Interviewer: The target is a flavodoxin-like domain-containing protein from Thermoprotei.

Target sequence: MGRVRKIVLVTEQGHPLHNHFNKIANRLSKELNVELELKYGDYVFVTQYGDTDDLGLTWLPQMFAELEDGSVVKVLTQPNLTDMGYLDEEKDYKAALEALKPYIQ

Starting nanobody, numbered sequentially along the chain: QVKLEESGGGLVQAGGSLRLSCAASGSTLLIGNMGWFRQAPGKEREFVADIIVRNNLIYYADSVKGRFTIYRDNYKNTVYLQMNSLKPEDTAVYYCNAHLRMSADDYWGQGTQVTVSS

Backbone model:
């Protein structure tokens, strides 16, 4: 297994979730001391590496990590809302770190 | 192509209520989410509320916490914003917005004015 080389956020600036995902991606990049790459509208990338629904359709934004061996892993593909239906930056940051845990040691 | 048409704006006293509607027509099968943004005079457009179609996941901006409710009528491709306990700071043009799945395309309505007087 490779170590995290960079965080990759595939997004669109007009999307209502963009700012939430961007905050988390920037925080991960700074705290892990790795590069952050933003890919705008890159549906080829998210179709290859991302989550899809039951019909095989993907969505934006989705966040990934590129490992040193060139492989790509999912980090955060949708928000984990509070019970009241609000975005929770800390909850999603912790979820992203948990997904990265195998690759940061 | 998707067309979004908003309705339901108007003038209301503080503490009052309004319900906005946004009807989607055209190629609606690929809509991934539908929601609302607003823009007050001299301010940037800001997020209000959104529904993700695939799982009906709903989320709100903190500024409308507990006062606004978004919901969707799947049969009519219509999204509603119920706005209760309105404040003068809710005065803005409200825009419906939709993003497609499998595409970077998004669509906007022309906007509907909400004015809350004190």
């Amino acid at each position: 297994m490779g170590r995290v080389r960079k965080i990759v956020l595939v997004t669109e600036q007009g999307h209502p979730l963009h700012n939430h995902f961007n905050k988390i991606a920037n925080r991960l990049s700074k705290e892990l001391n790795v590069e952050l790459e933003l890919k705008y509208g890159d549906y080829v990338f998210v179709t290859q590496y991302g989550d899809t629904d039951d019909l095989g359709l993907t969505w934006l934004p989705q966040m990934f990590a590129e490992l040193e061996d060139g492989s790509v892993v999912k980090v955060l593909t949708q928000p984990n809302l509070t019970d009241m239906g609000y975005l929770d930056e800390e909850k999603d940051y912790k979820a992203a770190l948990e997904a990265l845990k195998p690759y940061i040691q | 192509q998707v067309k979004l048409e908003e309705s339901g704006g108007g003038l209301v006293q503080a503490g009052g209520s309004l319900r906005l509607s946004c009807a989607a027509s055209g190629s609606t099968l690929l809509i991934g989410n539908m929601g609302w943004f607003r823009q007050a005079p001299g301010k940037e457009r800001e997020f209000v509320a959104d529904i993700i179609v695939r799982n009906n996941l709903i989320y709100y901006a903190d500024s409308v916490k507990g006062r606004f409710t978004i919901y969707r009528d799947n049969y009519k491709n219509t999204v509603y914003l119920q706005m209760n306990s309105l404040k003068p700071e809710d005065t803005a043009v409200y825009y419906c917005n939709a993003h497609l799945r499998m595409s970077a395309d998004d669509y906007w309505g022309q906007g509907t004015q909400v004015t809350v007087s004190s």

Designer: All the structures and outcomes here are computed predictions, with no experiment to check them.

Interviewer: The first step makes N33→L in the binder's CDR1 and Y59→V in CDR2. What happens?

Designer: It ranks far worse, and the complex has no reliable placement. Binder N33 only grazes target H15 and P16, but Y59 rests against target P16, L17, L81 and L87. Valine is probably too short to span that nonpolar patch, though either replacement could be responsible.

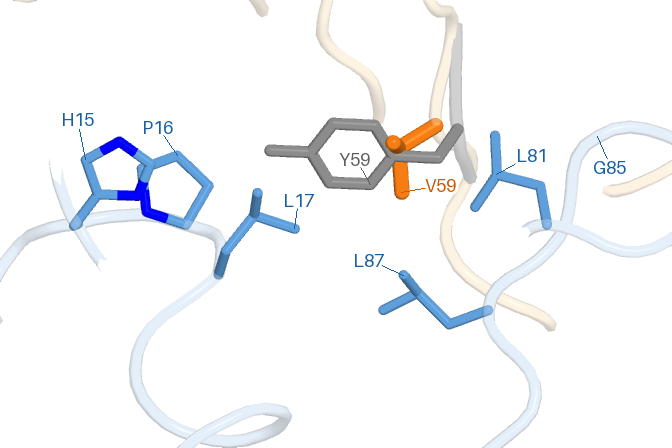
Y59→V near target P16, L17, L81 and L87, with the old side chain gray, the new one orange and target residues blue. These views use one predicted model apiece and draw its polar contacts as dashes; some don't hold up in repeat predictions, and the text doesn't count them.

Interviewer: What about N33→E and Y59→W, with H99→K in CDR3?

Designer: Predicted affinity is much lower, and the binding mode is uncertain. Binder H99 lies against target H15 and hydrogen-bonds to the G14 backbone. Flexible lysine may fit there less well than a ring, while glutamate adds charge and tryptophan adds bulk nearby.

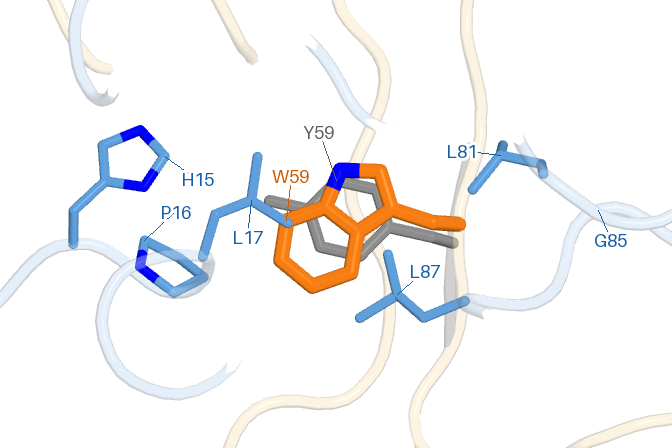
Y59→W with target P16, L17, L81 and L87.

Interviewer: And R54→L in CDR2, with R101→G and A104→G in CDR3?

Designer: That is predicted to be very damaging, leaving no dependable pose. In the parent sequence, R54 lies along target W59 and hydrogen-bonds to Q78, while R101 forms a salt bridge with target D53. Neither new side chain can make those polar bonds, and the glycines may also loosen CDR3.

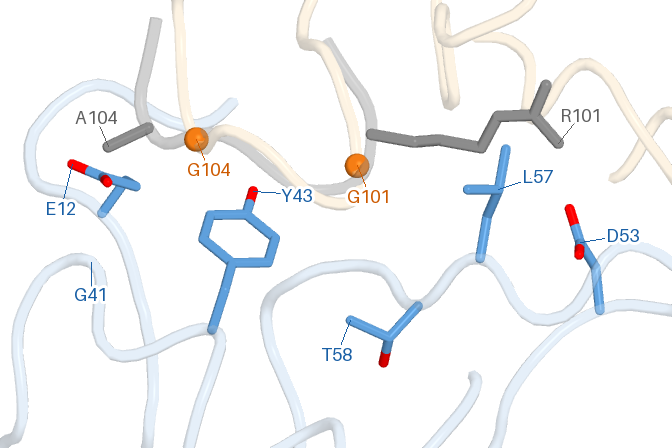
R101→G and A104→G with target E12, Y43 and D53.

Interviewer: How do D50→Y and Y59→W in CDR2 fare with S103→V in CDR3?

Designer: They rank far worse, with no settled docking. Binder D50 and Y59 both touch target P16, so enlarging them together could crowd it. S103 bonds to target Y43 through its backbone, which a branched valine might strain.

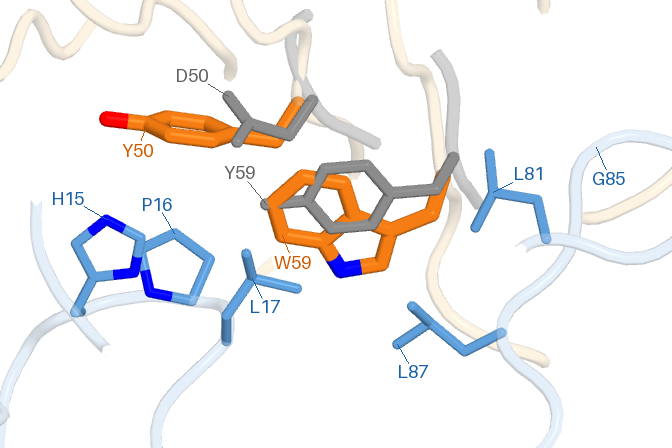
Y59→W and D50→Y with target H15, P16 and L17.

Interviewer: Suppose the replacements are N33→R, R54→A and Y59→T.

Designer: Predicted affinity is far lower, and no placement is convincing. The binder gives up both the arginine that reaches target W59 and Q78 and the ring covering the P16 patch. Small side chains plausibly leave both surfaces bare.

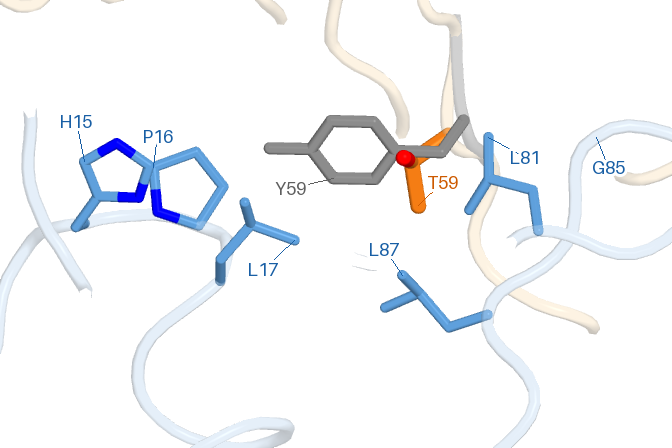
Y59→T, laid onto the earlier pose, with target P16, L17 and L87.

Interviewer: What of Y59→F, S103→A and A104→P?

Designer: These are predicted to be tolerated, ranking about level, so the parent sequence stays. Binder F59 still meets target P16, L17 and L87, though not L81, suggesting the ring matters more than the hydroxyl. A103 keeps the backbone bond to target Y43, and P104, like alanine, only brushes the target.

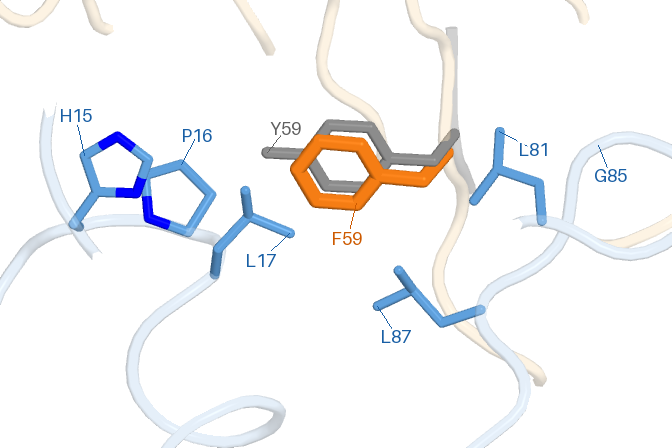
Y59→F with target P16, L17, L81 and L87.

Interviewer: Next, L57→P and I58→V in CDR2, plus R101→F.

Designer: The design ranks far worse and cannot be placed with confidence. Binder L57 touches target L81, and proline could distort the backbone there. I58 makes only faint contact. Phenylalanine at 101 might still cover the target's own L57, but cannot pair with its D53.

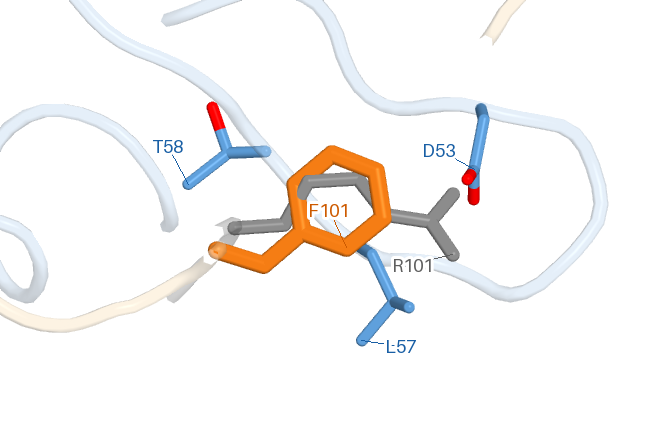
R101→F with target D53, L57 and T58.

Interviewer: And L30→F in CDR1, L57→F in CDR2 and N97→S in CDR3?

Designer: Predicted affinity is lower, with the pose in doubt. Binder L30 and N97 only skim target L57 and P16, respectively. A rigid ring at binder 57 may suit target L81 less well than leucine, but the contacts don't settle the cause.

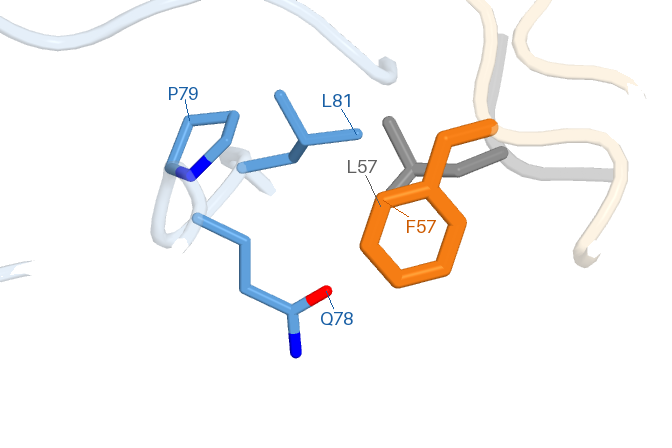
L57→F with target Q78, P79 and L81.

Interviewer: What comes of I58→K in CDR2, with A104→R and D106→Q in CDR3?

Designer: The combination is predicted to be advantageous and becomes the parent sequence. Where alanine hardly reached the target, R104 forms a salt bridge with target E12 and lies against G41. Q106 newly grazes target Q13, while K58 stays peripheral. The charge pair is the likeliest contributor, although this step doesn't isolate it.

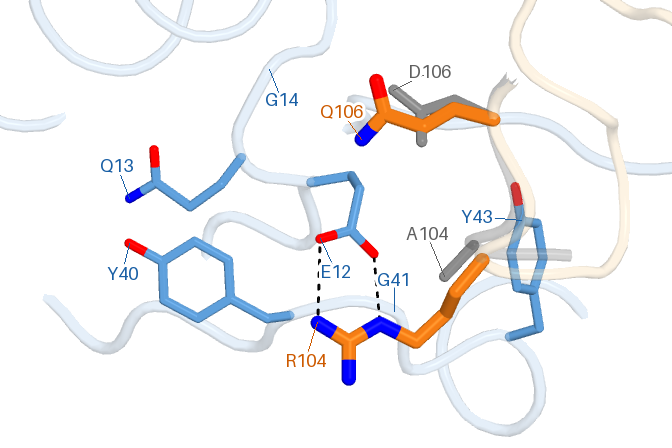
A104→R and D106→Q with target E12, Q13 and G41.

Interviewer: From there, what about L57→R, Y59→D and H99→N?

Designer: That ranks far worse, without a trustworthy pose. Charged groups replace the binder side chains facing target L81, P16, L17 and L87, and burying charge against nonpolar residues is generally costly. Position 99 also loses the ring that meets target H15.

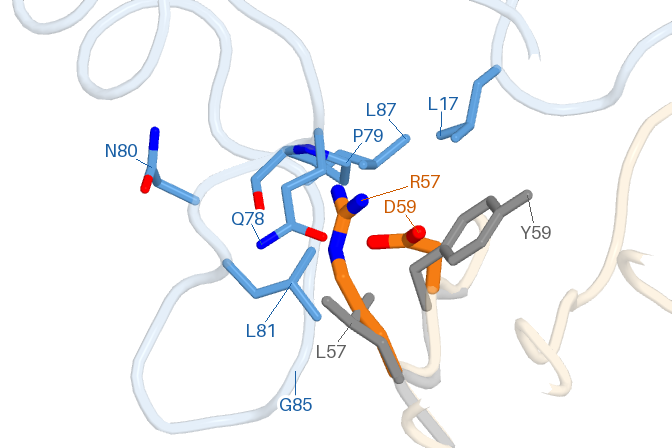
Y59→D and L57→R, laid onto the earlier pose, with target L17, L81 and L87.

Interviewer: How about S103→M with R104→Q?

Designer: Predicted affinity is lower. Binder M103 preserves the backbone bond to target Y43. Q104 touches target E12 and hydrogen-bonds to the G41 backbone, but being neutral it makes no salt bridge. That points to the value of the charge, though methionine may share responsibility.

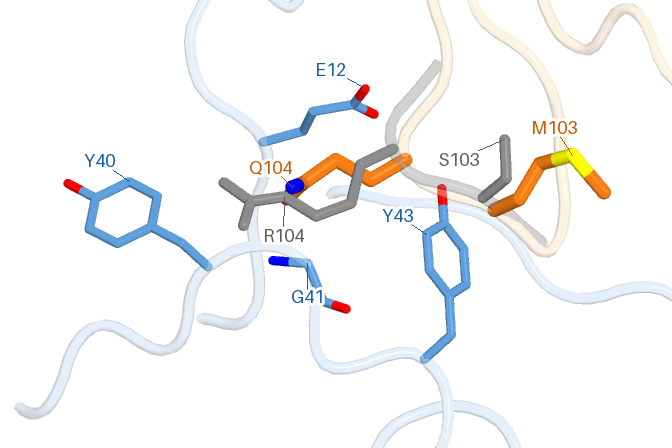
R104→Q and S103→M with target E12, G41 and Y43.

Interviewer: And Y59→K, together with L100→F and R104→H in CDR3?

Designer: The set is predicted to be strongly damaging, and the docking becomes uncertain. Lysine brings charge to the target's P16 patch, and histidine, shorter and mostly neutral, is a poor partner for target E12. Phenylalanine might disturb the backbone bond from binder 100 to target Y43.

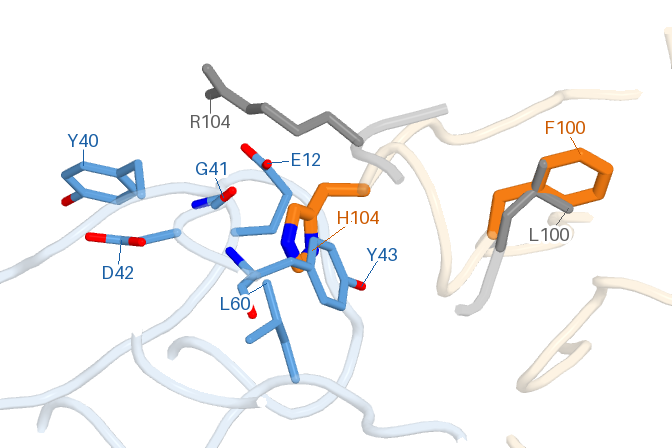
R104→H and L100→F, laid onto the earlier pose, with target E12, G41 and Y43.

Interviewer: What do L100→G, R104→A and Q106→N do?

Designer: They rank worse. Binder G100 loses the bond to target Y43, perhaps because glycine lets the backbone wander. A104 merely brushes target E12, with no salt bridge, and the shorter N106 no longer reaches target Q13.

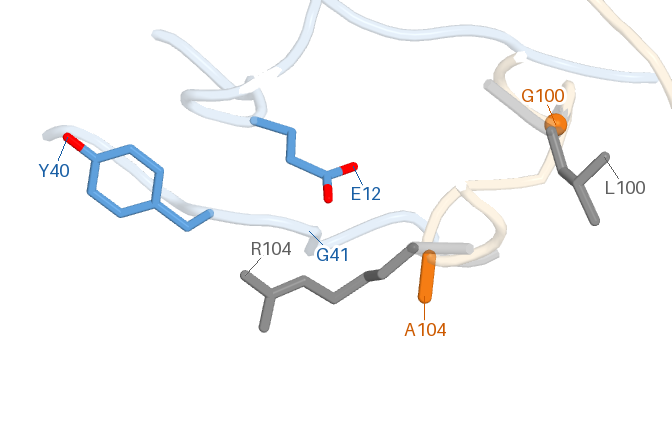
R104→A and L100→G with target E12, Y40 and G41.

Interviewer: Now take D50→F, H99→T and R104→H.

Designer: Predicted affinity is much lower, with no clear binding mode. Phenylalanine may crowd target P16, threonine offers target H15 less surface, and histidine probably forfeits the pairing with target E12. Their shares can't be separated.

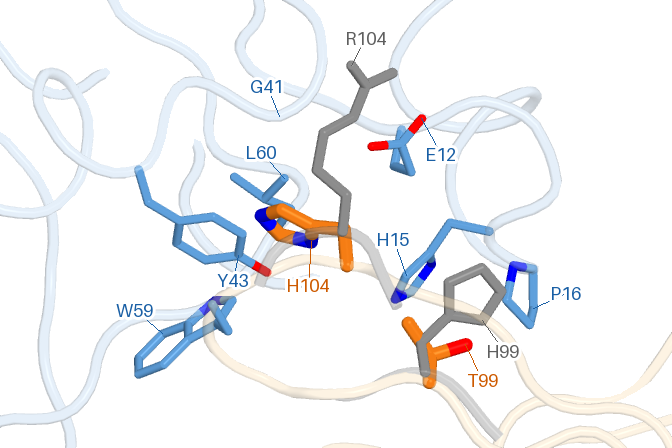
R104→H and H99→T, laid onto the earlier pose, with target E12, H15 and P16.

Interviewer: What about N97→R, L100→V and S103→I, all in CDR3?

Designer: The result ranks far worse, and its placement is unreliable. Arginine puts a long, charged side chain where N97 just grazes target P16. Valine and isoleucine branch close to the backbone, which could upset the bonds that binder 100 and 103 make to target Y43.

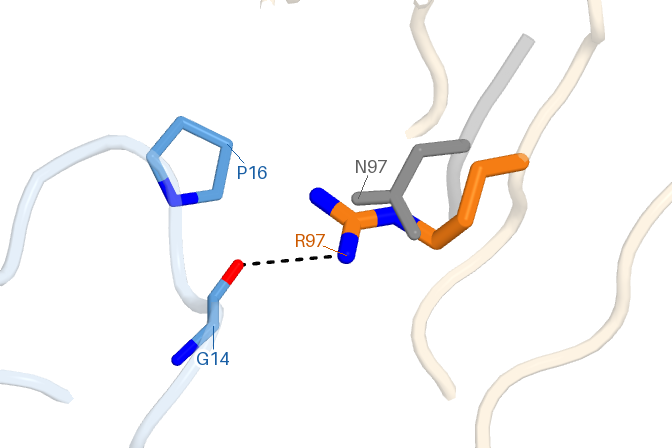
N97→R with target G14 and P16.

Interviewer: And V53→T in CDR2 with D105→S in CDR3?

Designer: Predicted affinity is higher, so this is the new parent sequence. Neither position holds a steady contact with the target, before or after. Elsewhere, binder R101 gains hydrogen bonds to the backbone of target L57 and T58, while binder N33 loses its bond to target H15. The loops may settle differently, but direct contacts don't explain the gain.

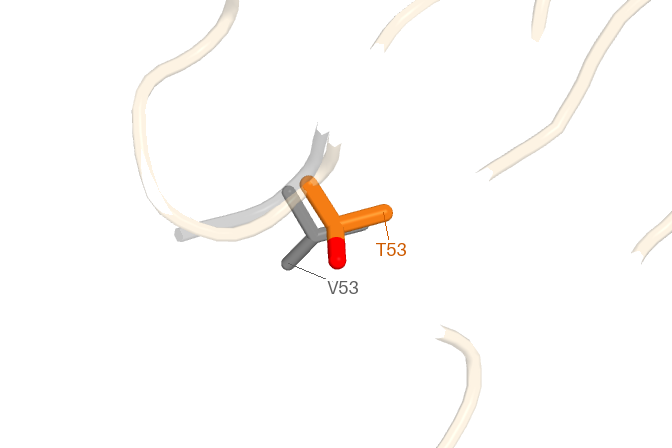
V53→T, with no target residue close enough to be drawn.

Interviewer: How does that design take N97→I and R101→W?

Designer: The pair is predicted to be highly damaging, and no pose stands out. Binder N97 only skims target G14 and P16, whereas R101 bridges to target D53 and bonds to the L57 and T58 backbone. Tryptophan has neither arginine's charge nor its spread of hydrogen-bond donors, making it the likelier cause.

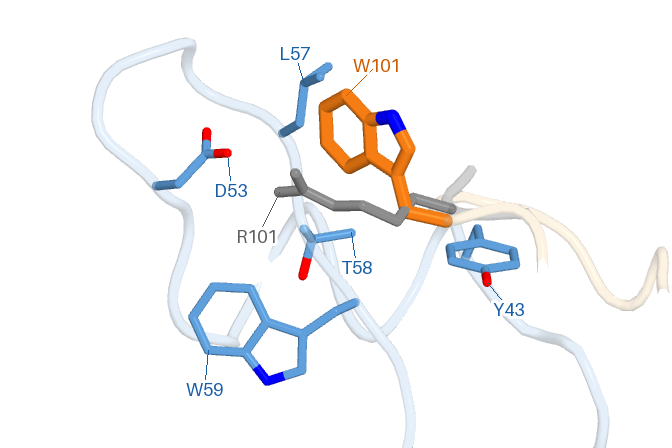
R101→W, laid onto the earlier pose, with target D53, L57 and T58.

Interviewer: What happens with R54→K, K58→H and S103→T?

Designer: It ranks far worse. Binder K54 touches target W59 and D53 but lacks the hydrogen bond to Q78, so charge alone may not suffice. H58 stays marginal, and T103 keeps its bond to target Y43. Although binder N33 regains its bond to target H15, R101 loses its bonds to the target backbone and R104 its contact with target Y40.

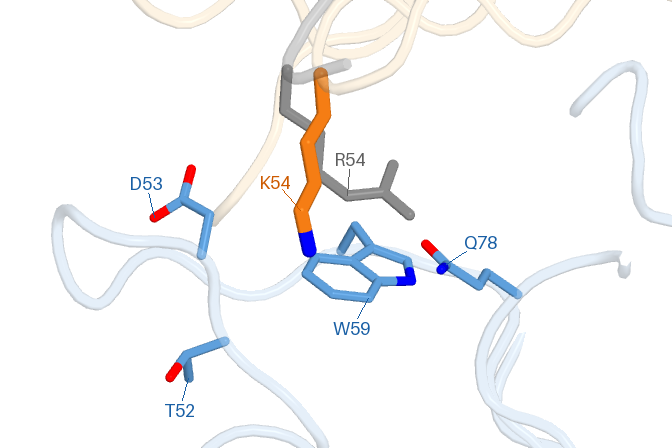
R54→K with target D53, W59 and Q78.

Interviewer: And L57→M and Y59→W, with M102→Q in CDR3?

Designer: Predicted affinity is far lower, although the new side chains all find contacts. Binder M57 adds target P79 to L81, and W59 covers the same residues as tyrosine. Q102 still touches target L57, and hydrogen-bonds to the T58 backbone where methionine lay against that residue. The same shifts recur at binder N33, R101 and R104, hinting that CDR3 sits less well, but no single replacement can be blamed.

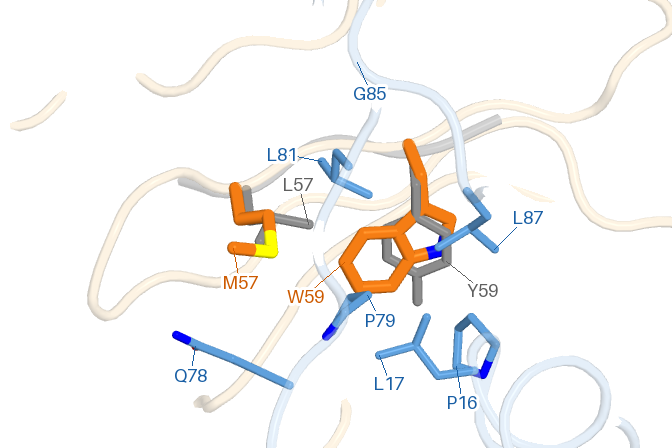
Y59→W and L57→M with target P16, L17, P79, L81 and L87.

Interviewer: Which design comes out best overall?

Designer: The one carrying I58→K, A104→R and D106→Q, followed by V53→T and D105→S. It ranks far better than the start, and its predicted interface is moderately confident.

Final sequence: QVKLEESGGGLVQAGGSLRLSCAASGSTLLIGNMGWFRQAPGKEREFVADIITRNNLKYYADSVKGRFTIYRDNYKNTVYLQMNSLKPEDTAVYYCNAHLRMSRSQYWGQGTQVTVSS

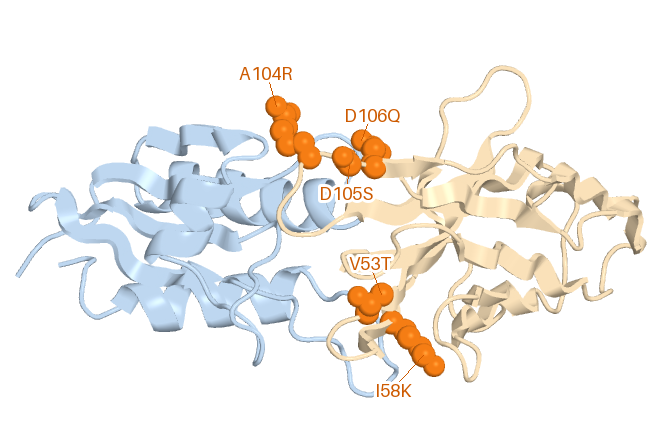
The whole final complex, with the target pale blue, the binder pale orange and side chains that differ from the start as orange spheres.

Interviewer: So what does this target want from a binder?

Designer: The predictions favor an aromatic ring at binder 59, tyrosine or phenylalanine, over target P16, L17 and L87. Binder F37, F47 and D50 also surround target P16, L57 meets target L81, and the framework's Y60, K65 and G66 hold target Y86.

They also favor arginines at binder 54, for target W59 and Q78; at 101, for target D53 and the nearby backbone; and at 104, for target E12. In the rest of CDR3, H99 meets target G14 and H15, M102 covers target L57 and T58, and Q106 bonds to the target's Q13 backbone. Binder 100 and 103 bond to target Y43 through their backbones, with leucine favored at 100 and a small serine or alanine at 103.

They disfavor small or charged residues, or tryptophan, at binder 59, large rings at 50, branching at 103, and replacing H99 or those arginines. Since every step changes several residues, each preference for a single position remains an inference.